# Fitting a nanobody to a Polaribacter hydrolase

The binder covers a patch where strands of the target, an alpha/beta hydrolase from Polaribacter, lie beside helices, with nonpolar side chains among lysines and glutamates.

Target sequence: VFAKPMQSFWYSWMLLNPVEEIKKLNIPILIINGDKDLQVRIKDAETLHAANSKSKLVIIKNMNHVLKDIQKEEDNLSSYYSSAYPISEKLIETIDSFIKK

Starting nanobody: EVQLVESGGGLVQPGGSLRLSCAASGFTFSDGSMAWFRQAPGKEREGVSGIRPGGGNTYYADSVKGRFTISSDNAKNTVYLQMNSLRPEDTAVYYCARTDEIIMNGDLEGLYDYWGKGTLVTVSS

All structures and changes in binding here come from computation, with none measured. Numbering is sequential along each chain, following no antibody scheme. Every replacement lies in the binder's CDR3 loop and is made on the current lead, the best design so far.

## D to E at position 100

Problem: Binder D100 only grazes target K61. Does glutamate give a firmer predicted grip?

Solution: Yes, firmer. E100 rests against K61, probably because its extra methylene brings the acid closer to the lysine. This variant becomes the current lead.

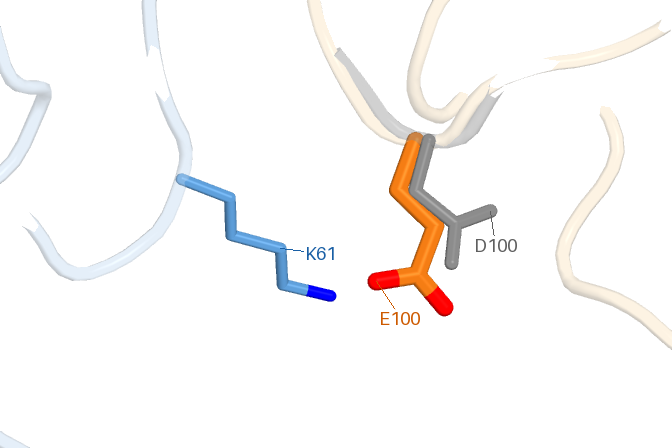
D to E at position 100 beside K61, with the old side chain gray, the new one orange and target residues blue. Only one of the repeated predictions is pictured each time, with dashes for its possible hydrogen bonds; the text counts only contacts that most of the models share.

## L to Q at position 111

Problem: Binder L111 lies against target V58, K90, E93 and T94. Does glutamine hurt or help predicted binding?

Solution: It hurts, and no reliable pose emerges. A polar amide probably suits this partly nonpolar site poorly. L111 stays.

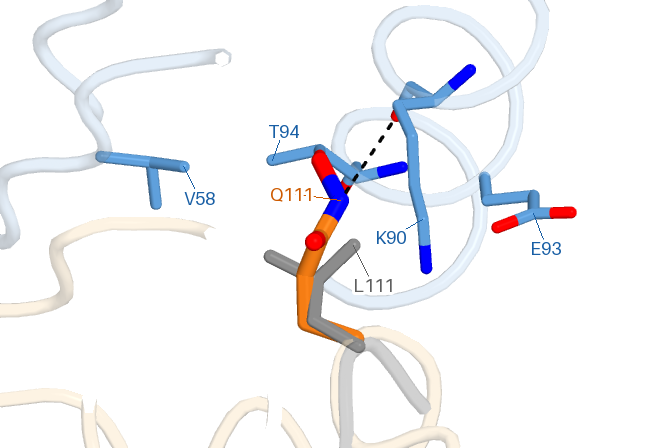
L to Q at position 111, with target V58, K90, E93 and T94.

## M to E at position 104

Problem: Binder M104 touches target H49 and L57, with a backbone hydrogen bond to L57. Does glutamate make a weaker predicted binder?

Solution: A stronger one, in fact. E104 keeps these contacts, while binder I103 loses its contact with target V58, and binder D107 and L108 lose theirs with target K56. The contacts do not explain the gain. E104 is carried forward.

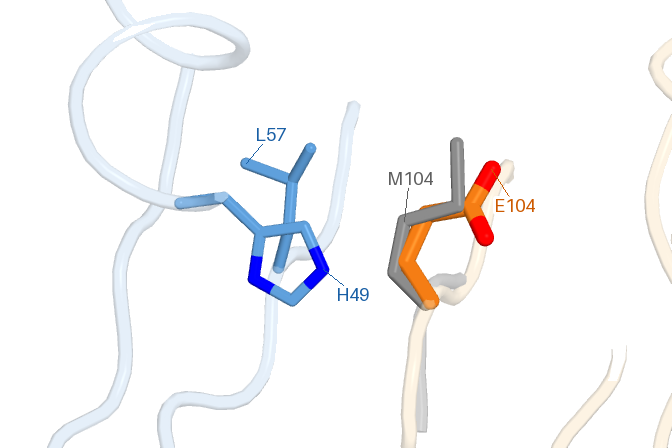
M to E at position 104, with target H49 and L57.

## E to A at position 101

Problem: Binder E101 touches target I60 and K90 and hydrogen-bonds to the K61 backbone. Is predicted binding worse or better with alanine?

Solution: Neither; it is about the same. A101 merely brushes target V58 and I59, and binder E100 loses a salt bridge to K61. The glutamate's contacts seem dispensable, but the current lead retains E101.

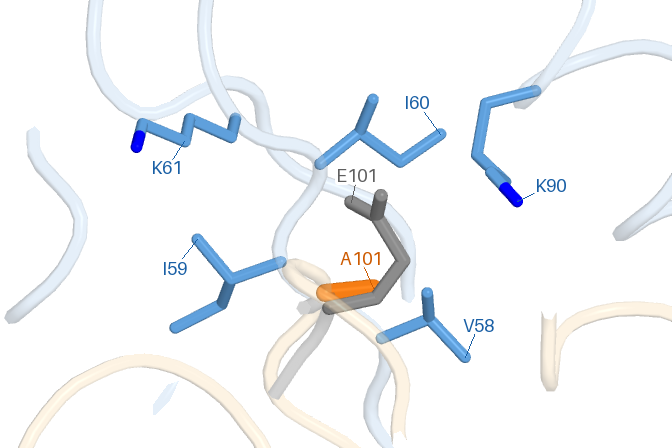
E to A at position 101, with target V58, I59, I60, K61 and K90.

## I to Q at position 102 and L to F at position 108

Problem: Binder I102 touches target I59 and pairs with its backbone; binder L108 touches target S97 and F98. Rate the pair's predicted effect: helpful, harmful or neutral?

Solution: Very harmful, with no dependable pose. Glutamine may disturb the backbone pairing, but this variant cannot separate the two effects. Neither replacement is kept.

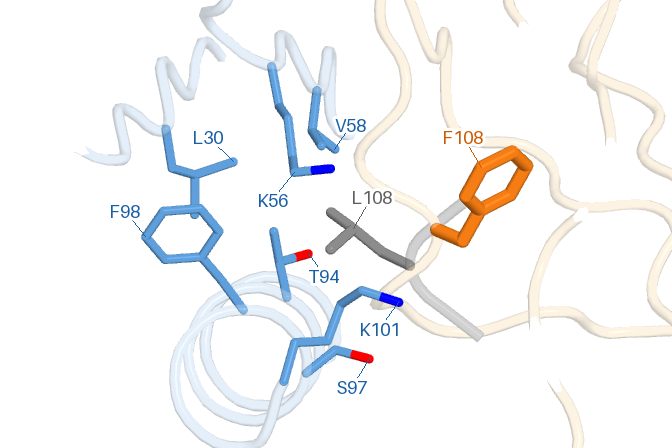
L to F at position 108, overlaid on the earlier pose, near target V58, S97 and F98.

## L to F at position 108 and G to P at position 110

Problem: Binder L108 touches target S97 and F98, and the backbone of binder G110 hydrogen-bonds to S97. Is this pair expected to strengthen, weaken or preserve binding?

Solution: It strengthens predicted binding greatly. F108 spreads across target L30, K56, V58, T94, S97 and F98, and P110 rests on S97. Binder E100 loses its salt bridge, and L111 leaves target E93 and T94. The ring may fill a nonpolar hollow while proline stiffens the loop, though neither earns the credit alone. Both enter the current lead, and their success casts suspicion on Q102 in the previous variant.

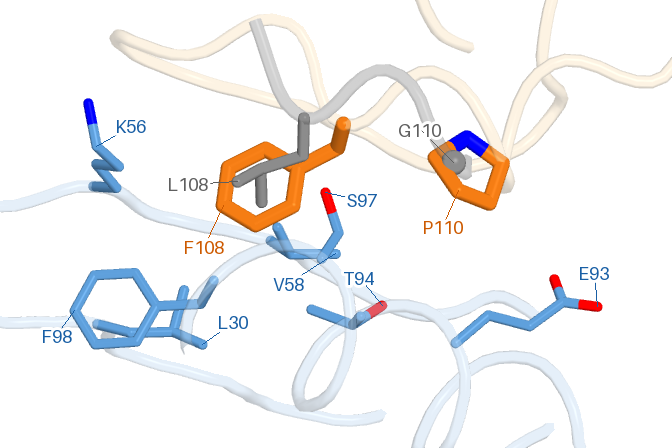
L to F at position 108 and G to P at position 110, with target L30, V58, S97 and F98.

## E to L at position 100 and L to Y at position 111

Problem: Binder E100 touches target K61; binder L111 touches target V58 and K90, its backbone hydrogen-bonding to K90. Does this variant hold on more firmly in the prediction?

Solution: No, far less firmly, and its pose is uncertain. Lost charge, added bulk or both could be responsible. The pair is dropped.

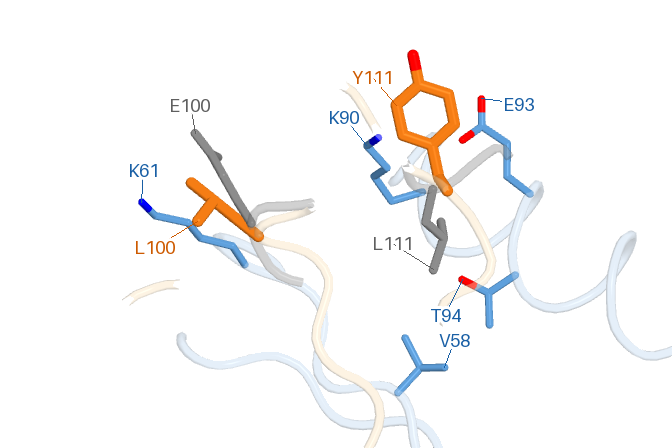
E to L at position 100 and L to Y at position 111, overlaid on the earlier pose, with target V58, K61 and K90.

## E to Y at position 101

Problem: Binder E101 contacts target I60, K90 and the K61 backbone. Does tyrosine hurt or help predicted binding?

Solution: It hurts badly, leaving no trustworthy pose. Since alanine is tolerated, crowding by the ring is a likelier cause than lost charge. E101 stays.

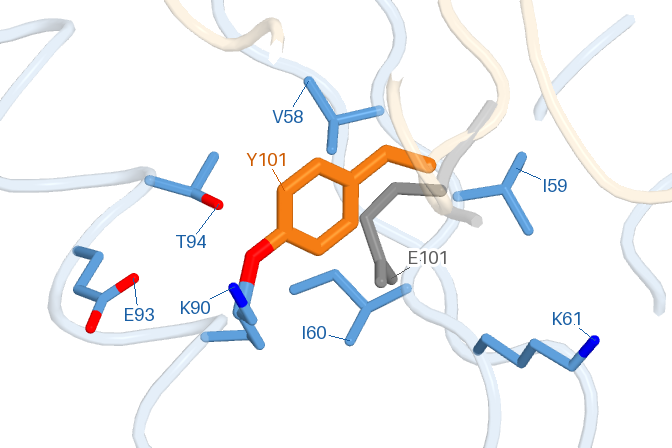
E to Y at position 101, with target I60, K61 and K90.

## E to R at position 101

Problem: Binder E101 sits among target I60, K61 and K90. Is the arginine variant a weaker predicted binder?

Solution: Yes, much weaker, with no settled pose. A long, positive side chain probably fits poorly between two lysines. It is discarded.

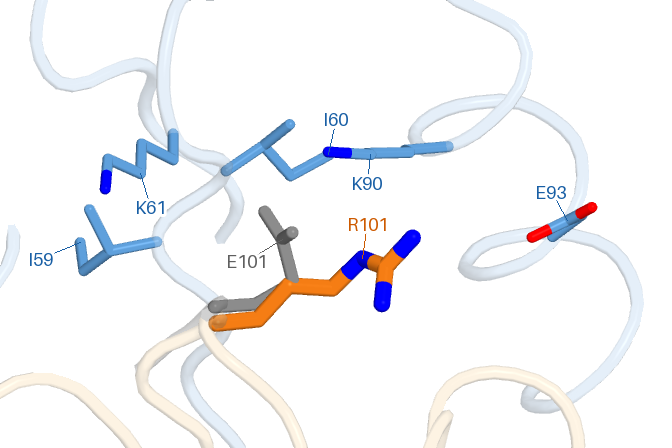
E to R at position 101, with target I60, K61 and K90.

## E to F at position 100

Problem: Binder E100 leans on target K61. Is computed binding worse or better with phenylalanine?

Solution: Far worse, and the variant cannot be placed reliably. Together with the leucine variant, this suggests that K61 prefers an acidic neighbor to a greasy one. E100 remains.

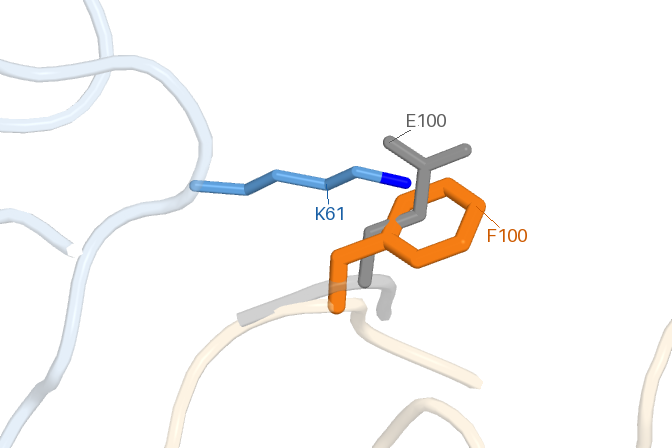
E to F at position 100, overlaid on the earlier pose, beside target K61.

## I to M at position 102

Problem: Binder I102 meets target I59 through both packing and backbone hydrogen bonding. Is methionine predicted to help, hurt or be neutral?

Solution: It hurts greatly. M102 keeps both interactions, so the contacts offer no explanation. Perhaps isoleucine's branching near the backbone steadies an extended strand. I102 stays.

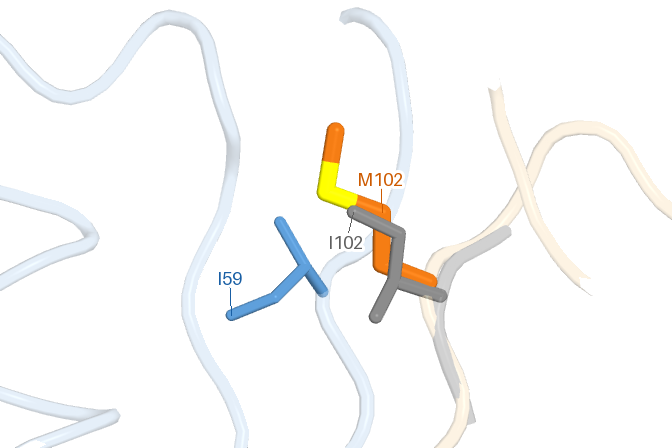
I to M at position 102, beside target I59.

## L to N at position 111

Problem: Binder L111 contacts target V58 and K90. Should asparagine strengthen, weaken or preserve predicted binding?

Solution: It weakens it sharply, without a credible pose. As with glutamine, an amide seems a poor substitute for leucine's nonpolar surface. L111 is retained.

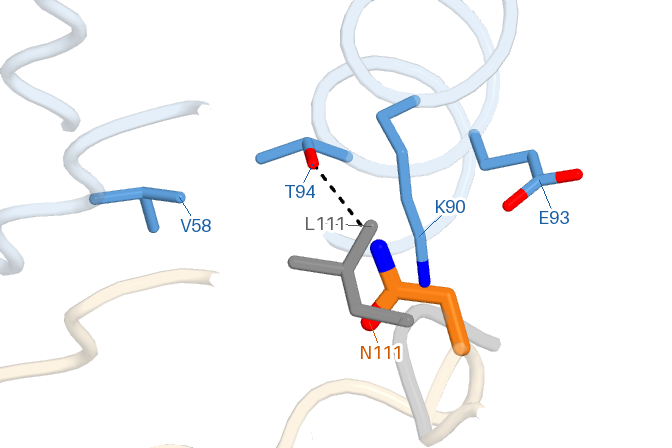
L to N at position 111, with target V58, K90, E93 and T94.

## I to G at position 102

Problem: Binder I102 runs alongside target I59. Does glycine give a firmer modelled hold?

Solution: No, a far looser one, with no reliable pose. Glycine removes the side chain and frees the backbone, which plausibly undermines strand pairing. It is not adopted.

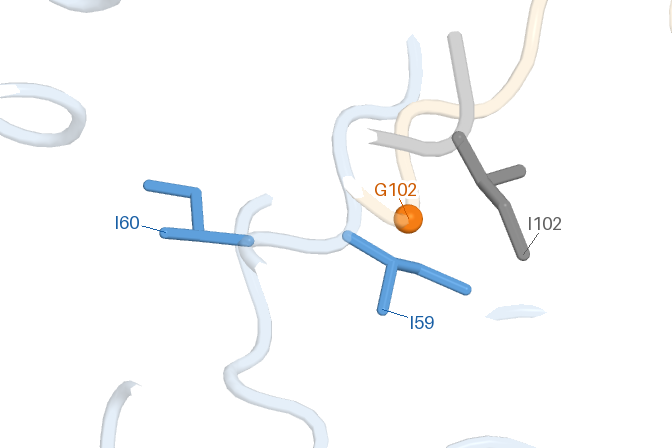
I to G at position 102, overlaid on the earlier pose, with target I59 and I60.

## F to N at position 108

Problem: Binder F108 covers target L30, K56, V58, T94, S97 and F98. Does asparagine hurt or help predicted binding?

Solution: It hurts severely. N108 reaches only T94, hydrogen-bonding to it, and binder L111 loses target V58. New salt bridges from binder E100 and E101 to target K61 and K90 apparently cannot repay the lost packing. F108 stays.

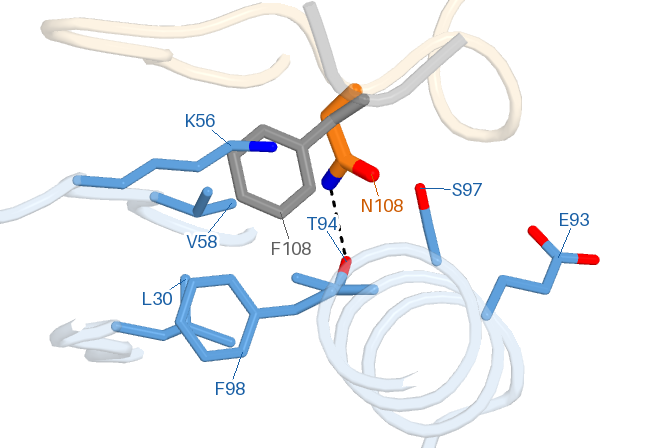
F to N at position 108, with target L30, V58, T94 and F98.

## F to Y at position 108

Problem: The ring of binder F108 reaches target L30, V58 and F98, among others. Does tyrosine make a weaker predicted binder?

Solution: Yes, far weaker. Y108 keeps the ring's contacts except L30, and binder L111 again loses target V58. The hydroxyl may be unwelcome in this nonpolar hollow. The current lead stands.

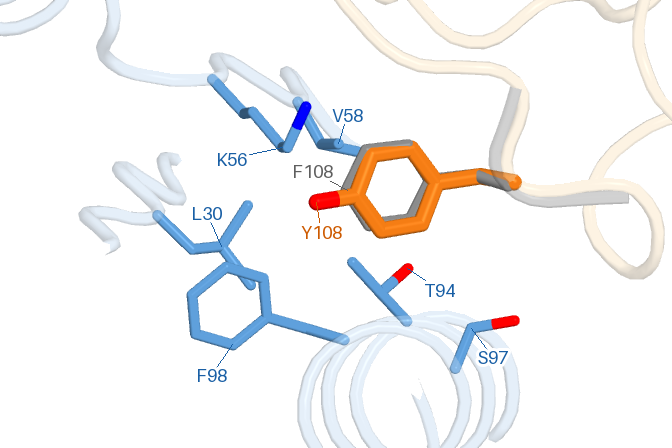
F to Y at position 108, with target L30, V58 and F98.

## D to F at position 113

Problem: Binder D113 forms a salt bridge with target K90. Is predicted binding worse or better with phenylalanine?

Solution: Much worse, with the pose in doubt. An uncharged ring cannot form the bridge, a likely cause of the drop. D113 stays.

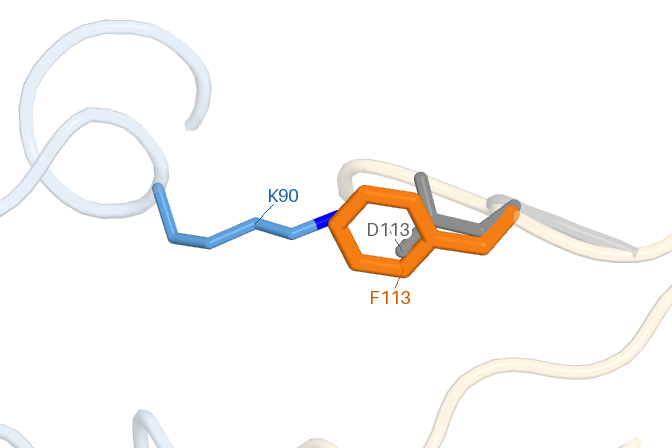
D to F at position 113, overlaid on the earlier pose, beside target K90.

## P to Y at position 110 and D to W at position 113

Problem: Binder P110 rests on target S97, and binder D113 pairs with target K90. How does this variant rate in the prediction: helpful, harmful or neutral?

Solution: Harmful. Y110 only skims target E93, and W113 only skims K90. Binder E100 and E101 gain salt bridges, but F108 loses target F98 and L111 loses V58. Either replacement may unsettle the loop, and neither is kept.

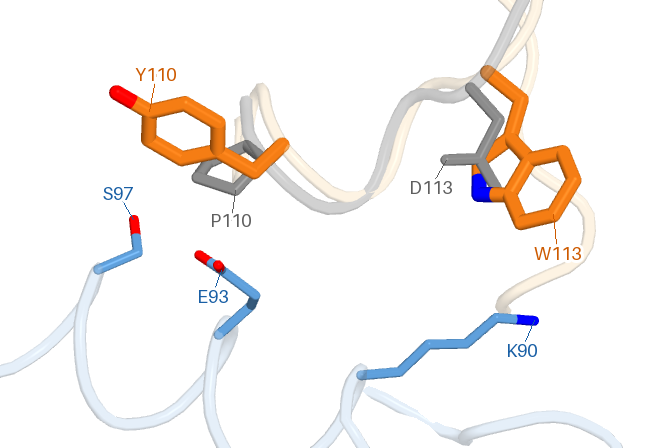
P to Y at position 110 and D to W at position 113, with target K90, E93 and S97.

## I to H at position 103

Problem: Binder I103 makes only glancing contact with target L57 and V58. Is histidine expected to strengthen, weaken or preserve binding?

Solution: It weakens predicted binding greatly, and no convincing pose results. So little contact hardly explains this; isoleucine may support the loop's shape. I103 stays.

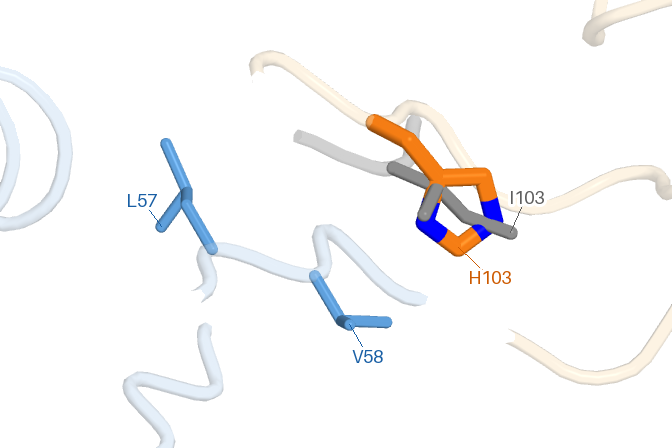
I to H at position 103, with target L57 and V58.

## What this target wants

The best design carries D to E at position 100, M to E at position 104, L to F at position 108 and G to P at position 110. It is predicted to bind far better than the start, with a confidently modelled interface.

Final sequence: EVQLVESGGGLVQPGGSLRLSCAASGFTFSDGSMAWFRQAPGKEREGVSGIRPGGGNTYYADSVKGRFTISSDNAKNTVYLQMNSLRPEDTAVYYCARTEEIIENGDFEPLYDYWGKGTLVTVSS

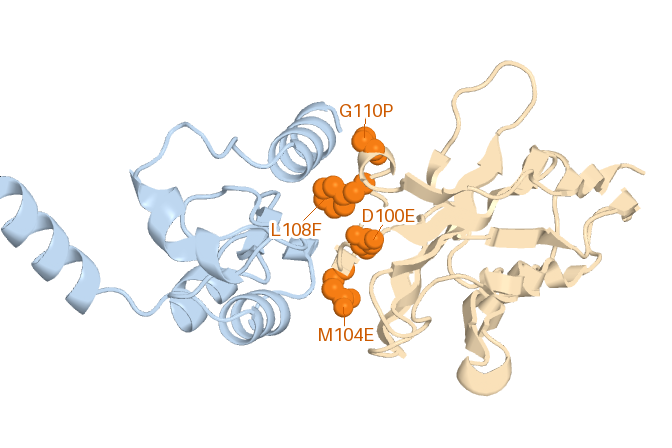
The final complex, with the target pale blue, the binder pale orange and side chains that differ from the start as orange spheres.

The predictions favor a CDR3 that pairs with the target's strand, through binder I102 at target I59 and binder E104 at target L57, with isoleucine kept at 103. They favor phenylalanine at 108 against target L30, V58 and F98, accompanied by proline at 110 and leucine at 111. Around this core, they favor acids facing lysines: binder E100 by target K61 and D113 by K90. Binder D107 also pairs with target K101, though it is never varied.

Binder position 101 accepts glutamate or alanine, but the predictions disfavor tyrosine or arginine there. They also disfavor polar groups at 108 and 111, aromatic rings at 100 and 113, and even a conservative methionine at 102.